User: The target is a nonstructural protein from unclassified Microviridae, possibly just one domain of it, and the binder is an antibody Fv. How does the starting design sit on it?

Target: MKLMVFTVYDSAVGAHLQPFFSRSMGEAIRSFQDACNDPQTNFNKHSMDYTLFLLGTFDDAGGVFDTSPPERVSSALELIIKPDSPRTPAPWDADPKIKIGQR

Starting design: VH: EVQLVESGGGLVQPGRSLRLSCTASGFTFSNNDLSWVRQAPGKGLEWVAEIFEHKKYSHTEYAESVKGRFTISRDDSKSIVYLQMNSLRTEDTALYYCTRIKFVFDLREMQPTSYFDVWGKGTTVTVSS VL: DIQMTQSPSSVSASVGDRVTITCRASQSISSYLNWYQQKPGKAPKLLIYAASNLQSGVPSRFSGSGSGTDFTLTISSLQPEDFASYFCQQSYSYPNTFGGGTKVEME

Predicted starting complex, target first:
């Protein structure tokens, strides 16, 4: 079986956390997203510091890693699910999707 | 609250096509992933297909029994997942459930776990001459 | 494909009984096994994920154990609403596969 290999980088420490496996890109992204939206986790509390990286694959039949330079997949901040909100100084703006300034 | 509603089932002859739809409500559709699971009359459960999409990343997986014949797709603007079923066979006769895939991650674990946390009531497909 | 073998295929039991259902994988799946309950005419409902974690809202009389190839679902004291079919499912490797099911019937 060929597994994908991921890490999470902690920019506040300047180091990658322990790597983990996933059978697909989708499972890895959604699993990290779930963790990022749990208020009990550091990924939620310090979402600007954590980034998911893909490192390669591991084939358990041969016991062989096939690695490449780390590929940035997504930051924790990008995966935070935010409720809709007003973003405008004008009351007639009916787009509630942005609560915080974008500069 | 959270609901999945399947439709599009029916009686069809072998070799024909059918498209199932699954309409989702009560959760943010674009942040969630979906699957089809079927159950033949008086039989157990068989996973059919799943779909994931996030930005540039997309992923579909199929059971071997349906590869090349079935196609899973989604329309996030309508909160719908589809199952296009081509070249139908009598062994495809089943109740087809739409399900939501939940992923749980604990960094102490070596691999994420996944499971089907929400199920629709199903739509019946009967393939016979 | 990873084959999941459940036993027994059925069990007759009374309210208050301890019921044990087993599931065996054709290869190691670590702890990536889920349990579902299905009542007649209804969709399956998740009971346990990752071998031993109880899903929210599921009564504590349900428990799961095992790792590797051998897994057990236990109902410590059977209640009237527990007469149903139970399925295991592995999420270790594609394709996802289910066990054949175990029907728990009133004696």

Reply: All structures and outcomes here are computed predictions, with no experimental measurement behind them. Numbering is sequential along each chain and follows no antibody scheme.

Heavy CDR-H2 rests against target M25, G26, I29 and R30, and heavy D33 forms a salt bridge with that arginine. CDR-H3 covers the patch around target F20, E27 and S31, while light CDR-L3 gathers around target R23. Each design is compared with the reference, meaning the best one so far.

User: Is light Y92F predicted to bind the target more strongly?

Reply: No, it appears comparable. The tyrosine lies against target M1, whereas phenylalanine only grazes M1 and R23. The hydroxyl seems dispensable, and the start remains the reference.

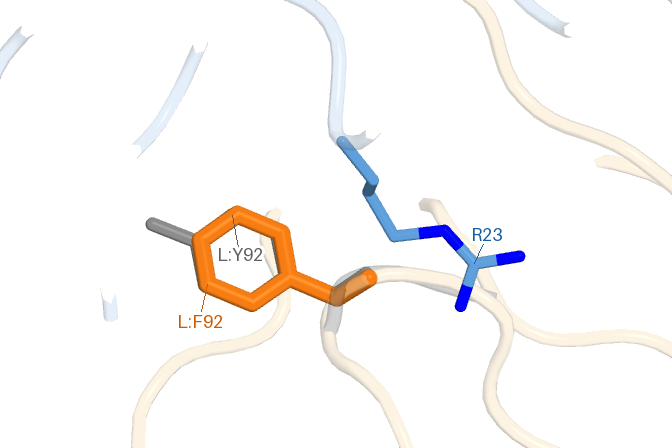
Light Y92F near target R23, with the old side chain gray, the new one orange and the target's residues blue. These views use one predicted model apiece and draw its polar contacts as dashes; the description keeps to bonds found in a majority of the models.

User: What verdict would you give heavy H59Y/V104Y?

Reply: Favourable; predicted binding goes up, and this becomes the reference. Heavy 59 moves from target S24 to M25, a plausible partner for an aromatic ring, while heavy 104 stays peripheral. The pose shifts, bringing heavy L107 to target T41 and heavy M110 from target F21 to F20. Neither change can be credited alone.

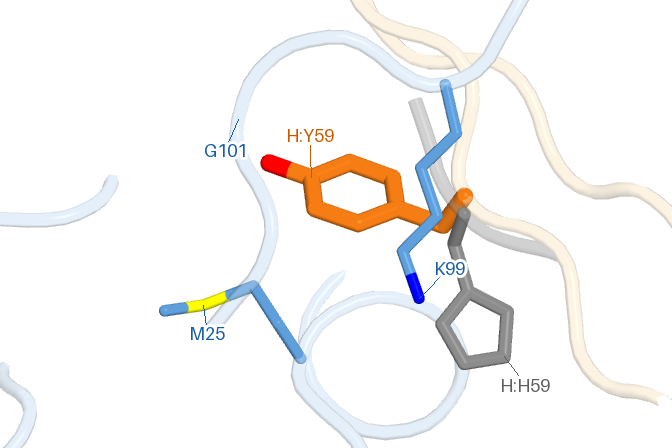
Heavy H59Y with target M25, K99 and G101.

User: Up, down or flat: how does heavy N31Y/M110I affect predicted binding?

Reply: Down, so neither is kept. Heavy 31 trades a backbone hydrogen bond with target R30 for contact with I81. Heavy 110 leaves target F20 for F21, pairing backbone to backbone, and heavy L107 loses target T41. The new contacts apparently fail to repay the rearrangement.

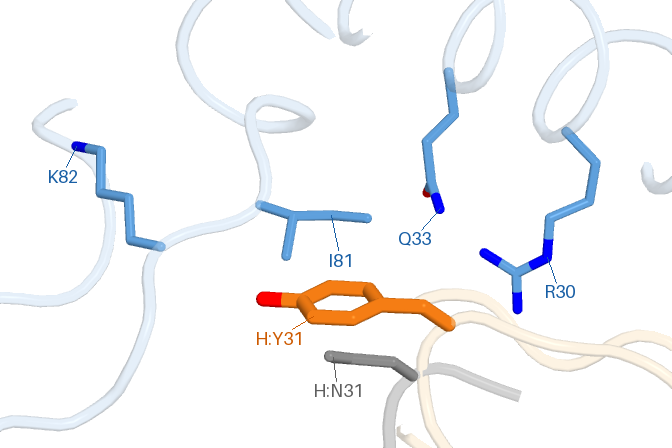
Heavy N31Y with target R30, Q33, I81 and K82.

User: Is light Y94Q expected to bind more strongly?

Reply: No, it appears to bind more weakly, and tyrosine stays. The ring covers target R23 and S24, but glutamine keeps only R23. As the pose moves, hydrogen bonds from light S91 to target R23 and heavy S114 to target E27 disappear. A flat ring may steady this polar cluster.

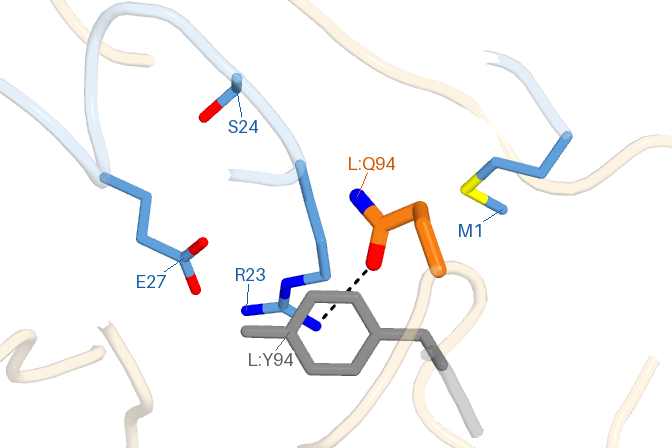
Light Y94Q with target M1, R23, S24 and E27.

User: What is your verdict on heavy Y59I/light Q27I?

Reply: Neutral; modelled binding is flat, and the reference stands. Heavy I59 retains target M25 and adds G26 and I100, while light 27 loses its faint contact with the target. In the altered pose, heavy H54 gains hydrogen bonds and heavy L107 leaves target T41 and F43, so gains and losses may cancel.

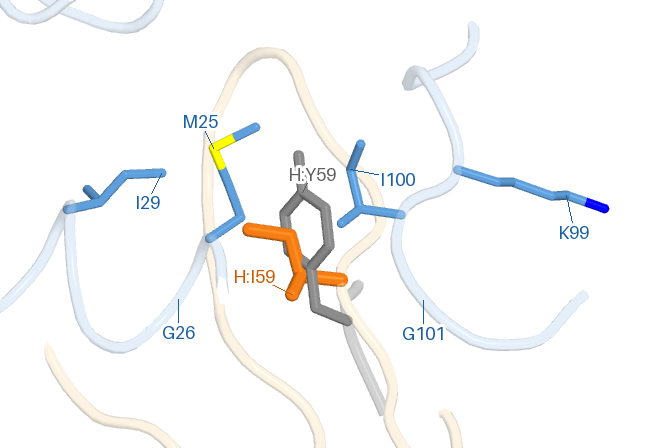
Heavy Y59I with target M25, G26, I29 and I100.

User: Does heavy L107I send predicted binding up, down or leave it flat?

Reply: Flat, so leucine stays. Both isomers nestle against target A35, T41 and F43, suggesting that this largely hydrophobic patch accepts either branching pattern.

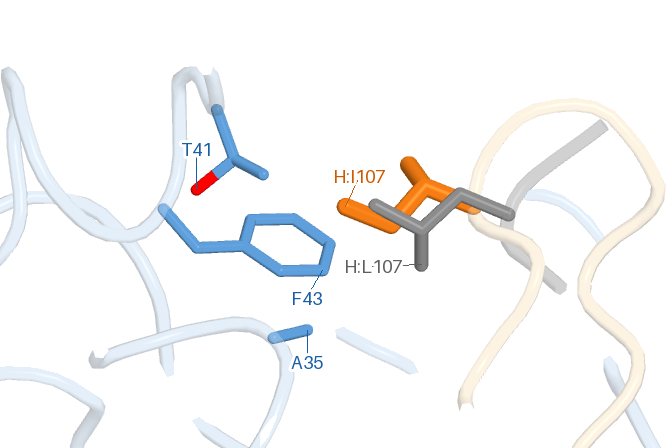
Heavy L107I with target A35, T41 and F43.

User: Is heavy E53I/S114G predicted to bind more strongly?

Reply: No, it appears weaker and is set aside. Heavy 53 keeps its backbone hydrogen bond to target R30, but glycine at heavy 114 loses the serine's bonds to target R23 and E27. That is a plausible cause, although the paired change and a shift in pose leave it unproven.

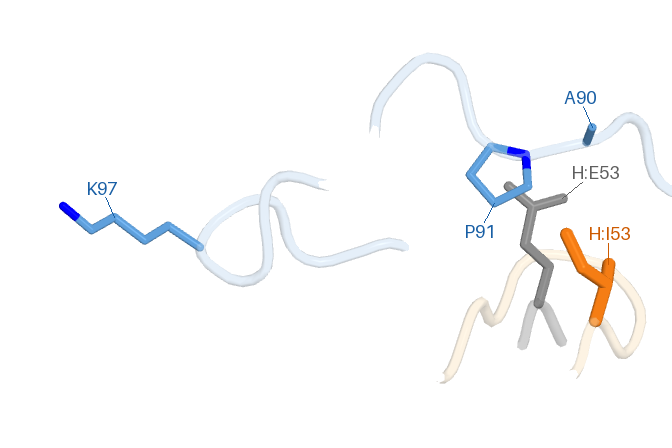
Heavy E53I with target A90, P91 and K97.

User: How would you judge heavy F103Y?

Reply: Favourable; computed binding rises, making this the reference. Either ring lies on target E27 and R30. The pose adjusts so that heavy H54 hydrogen-bonds to target R30, though heavy N31 and D33 lose contacts there. Heavy E50 also no longer sits near the like charge of target E27. The hydroxyl's benefit may therefore be indirect.

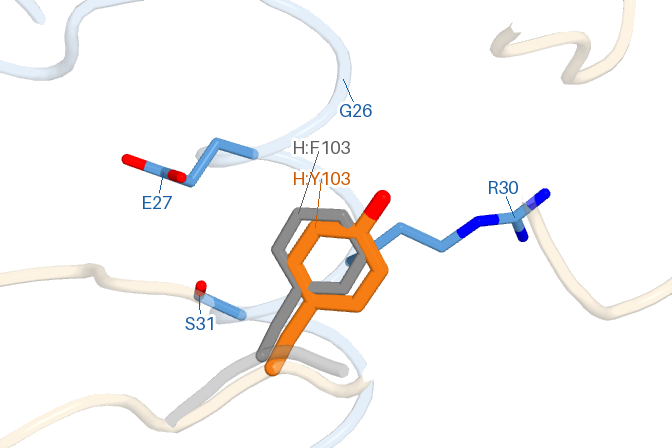
Heavy F103Y with target G26, E27, R30 and S31.

User: Up, down or flat for light Y92F on this reference?

Reply: Flat in the prediction, and tyrosine stays. Both rings now rest on target M1, again suggesting little role for the hydroxyl.

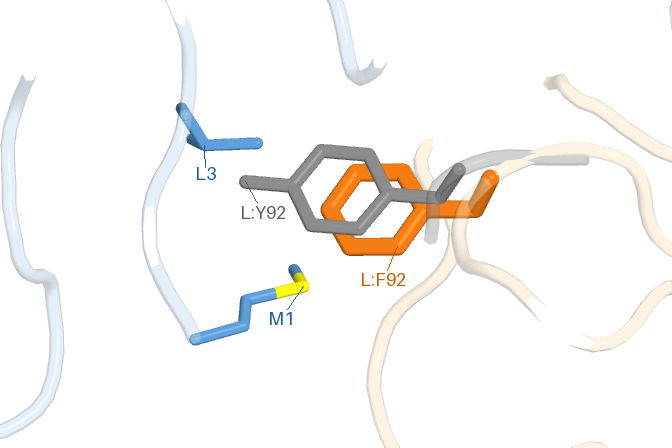
Light Y92F with target M1 and L3.

User: Is heavy K55L/Y104L expected to bind more strongly?

Reply: No, it appears weaker, and the reference holds. Heavy 55, previously marginal, settles onto target I29 and L79, while heavy 104 loses its slight touch on target S31. In the shifted pose, heavy E53 and H54 lose their hydrogen bonds to target R30, though heavy S30 gains one. The new hydrophobic contact may unsettle CDR-H2, but neither change is isolated.

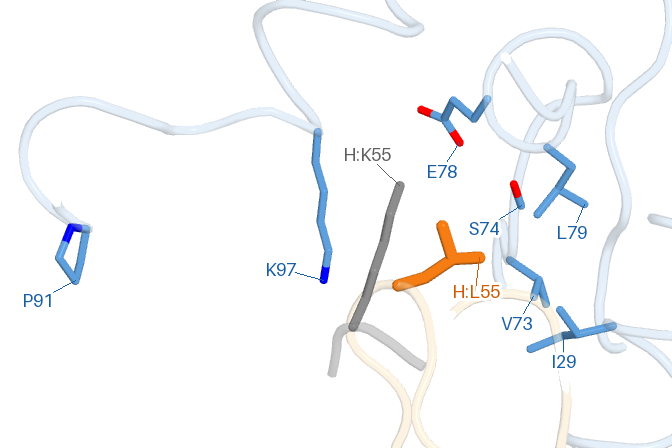
Heavy K55L with target I29, V73, E78 and L79.

User: What verdict would you give heavy T113H?

Reply: Strongly favourable; predicted binding goes up by a large margin, and this becomes the reference. Both side chains in this CDR-H3 position merely brush target E27 and S31. Heavy D33 regains packing against target R30, while heavy F105 loses target F32 and heavy L107 loses target A35. These contacts do not explain so large a gain.

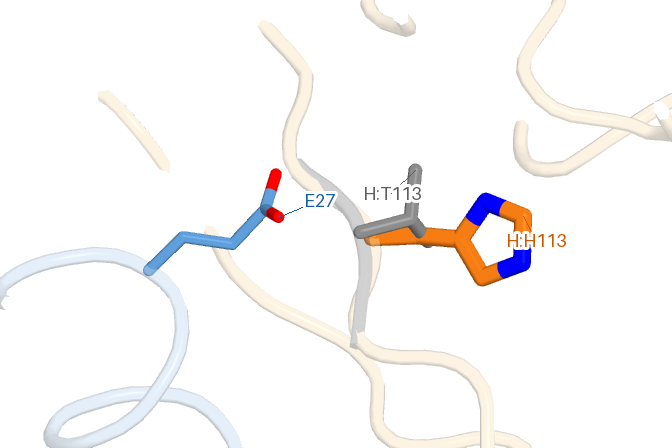
Heavy T113H with target E27.

User: Up, down or flat: what does light S91Y do to modelled binding?

Reply: Flat, so serine stays. The hydrogen bond to target R23 uses the backbone and survives the larger side chain. Heavy S114 and light S93 lose their bonds to that arginine, with no evident net cost.

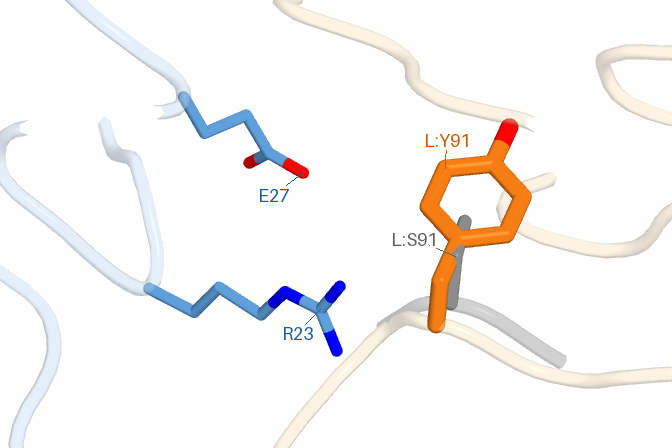
Light S91Y with target R23 and E27.

User: Is light Y94F predicted to bind more strongly?

Reply: No, it appears comparable and is not adopted. Phenylalanine covers target R23 and S24 just as tyrosine does. Alongside the glutamine result, this suggests that the ring matters more than the hydroxyl.

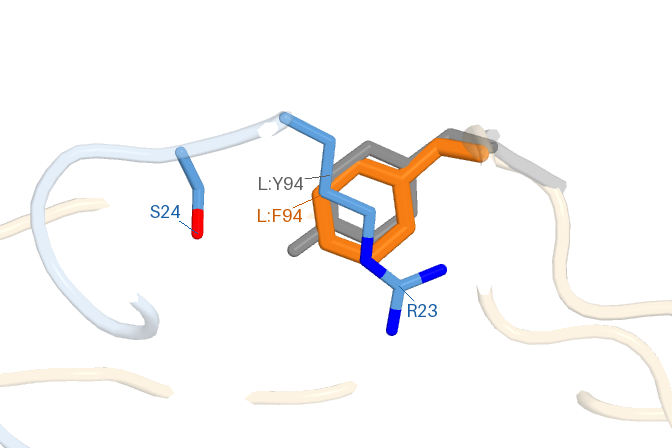
Light Y94F with target R23 and S24.

User: What is the verdict on heavy Y57M?

Reply: Unfavourable; predicted binding drops, so tyrosine stays. Its ring fits against target M25, I29 and V73, and it hydrogen-bonds to target E71. Methionine makes no lasting contact, and nearby heavy Y59 loses target S24. Hydrophobicity alone seems insufficient for this nonpolar patch with an acidic edge.

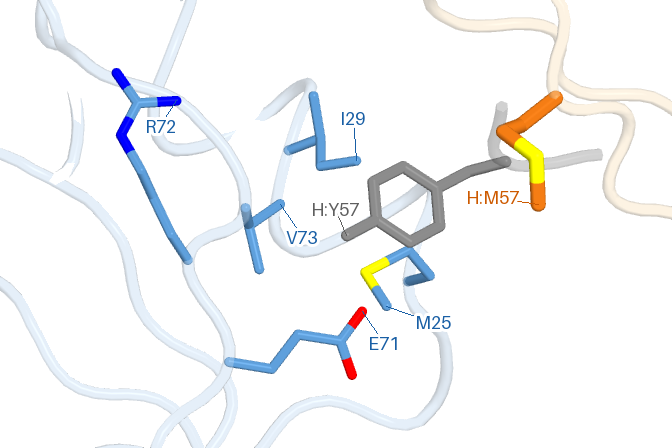
Heavy Y57M with target M25, I29, E71 and V73.

User: Up, down or flat for heavy F105E?

Reply: Sharply down in the prediction, so it is dropped. Phenylalanine sits among target F20, S31, A35 and F43, whereas glutamate offers only a hydrogen bond to S31. A charge is probably costly in such nonpolar surroundings. The pose also moves, taking heavy F52 off target I29 and R30.

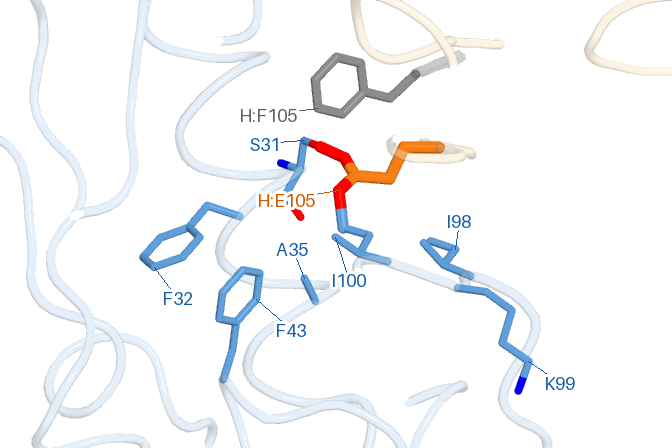
Heavy F105E with target S31, F32, A35 and F43.

User: Is light Y92D expected to bind more strongly?

Reply: No, it appears comparable, and the reference is unchanged. Aspartate gives up the ring's packing on target M1 and only skims M1 and R23, so that packing seems to contribute little.

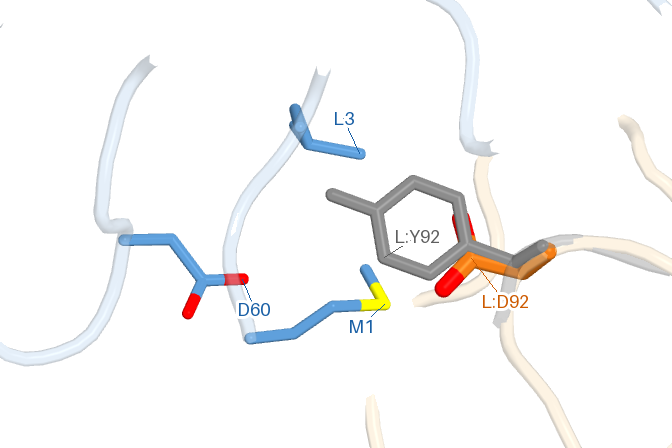
Light Y92D with target M1, L3 and D60.

User: How would you judge heavy H113S/light Y92D?

Reply: Unfavourable; computed binding falls, and neither is kept. Light D92 again loosens contact with target M1, but it is neutral alone, which points to heavy H113S. Serine, like histidine, only grazes target E27 and S31, so the contacts leave the preference unexplained.

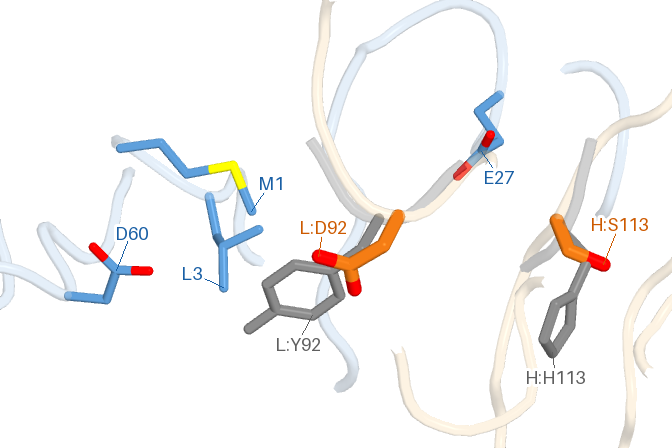
Light Y92D and heavy H113S with target M1, L3, E27 and D60.

User: Which design is best overall?

Reply: The one carrying heavy H59Y/F103Y/V104Y/T113H, with the light chain unchanged. It is predicted to bind far better than the start, and its interface is modelled with confidence.

Final design: VH: EVQLVESGGGLVQPGRSLRLSCTASGFTFSNNDLSWVRQAPGKGLEWVAEIFEHKKYSYTEYAESVKGRFTISRDDSKSIVYLQMNSLRTEDTALYYCTRIKYYFDLREMQPHSYFDVWGKGTTVTVSS VL: DIQMTQSPSSVSASVGDRVTITCRASQSISSYLNWYQQKPGKAPKLLIYAASNLQSGVPSRFSGSGSGTDFTLTISSLQPEDFASYFCQQSYSYPNTFGGGTKVEME

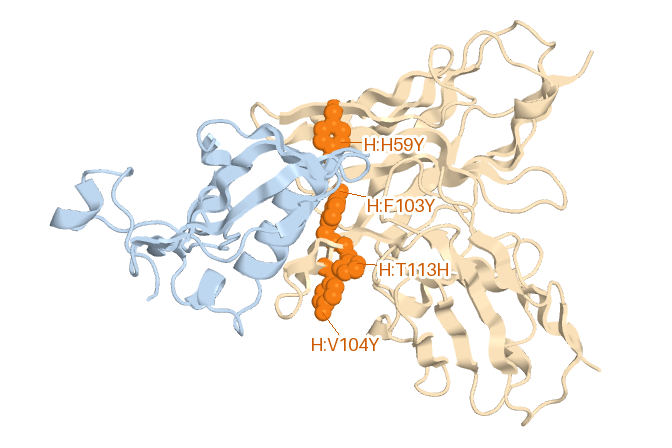
The whole final complex, with the target pale blue, the binder pale orange and side chains that differ from the start as orange spheres.

User: What does this target want from a binder?

Reply: The predictions favour aromatic rings on two hydrophobic patches: heavy F105 against target F20, A35 and F43, with leucine or isoleucine beside it at heavy 107, and heavy Y57 against target M25, I29 and V73, bonded to E71.

Around the target's charged residues, they favour rings alongside polar partners. Target R30 meets heavy D33, F52, H54 and Y103, where tyrosine outranks phenylalanine. Target R23 takes hydrogen bonds from CDR-L3 and a tyrosine or phenylalanine ring at light 94, while heavy S114 bonds to both target R23 and E27. Histidine is preferred over threonine or serine at heavy 113, despite little direct contact. The tyrosines at heavy 59 and 104 are supported only as a pair, and light 91 and 92 tolerate the changes tried.

The predictions argue most strongly against glutamate at heavy 105. They also discourage swapping the rings at heavy 57 or light 94 for flexible side chains and, less certainly, adding peripheral packing at the expense of hydrogen bonds to target R30.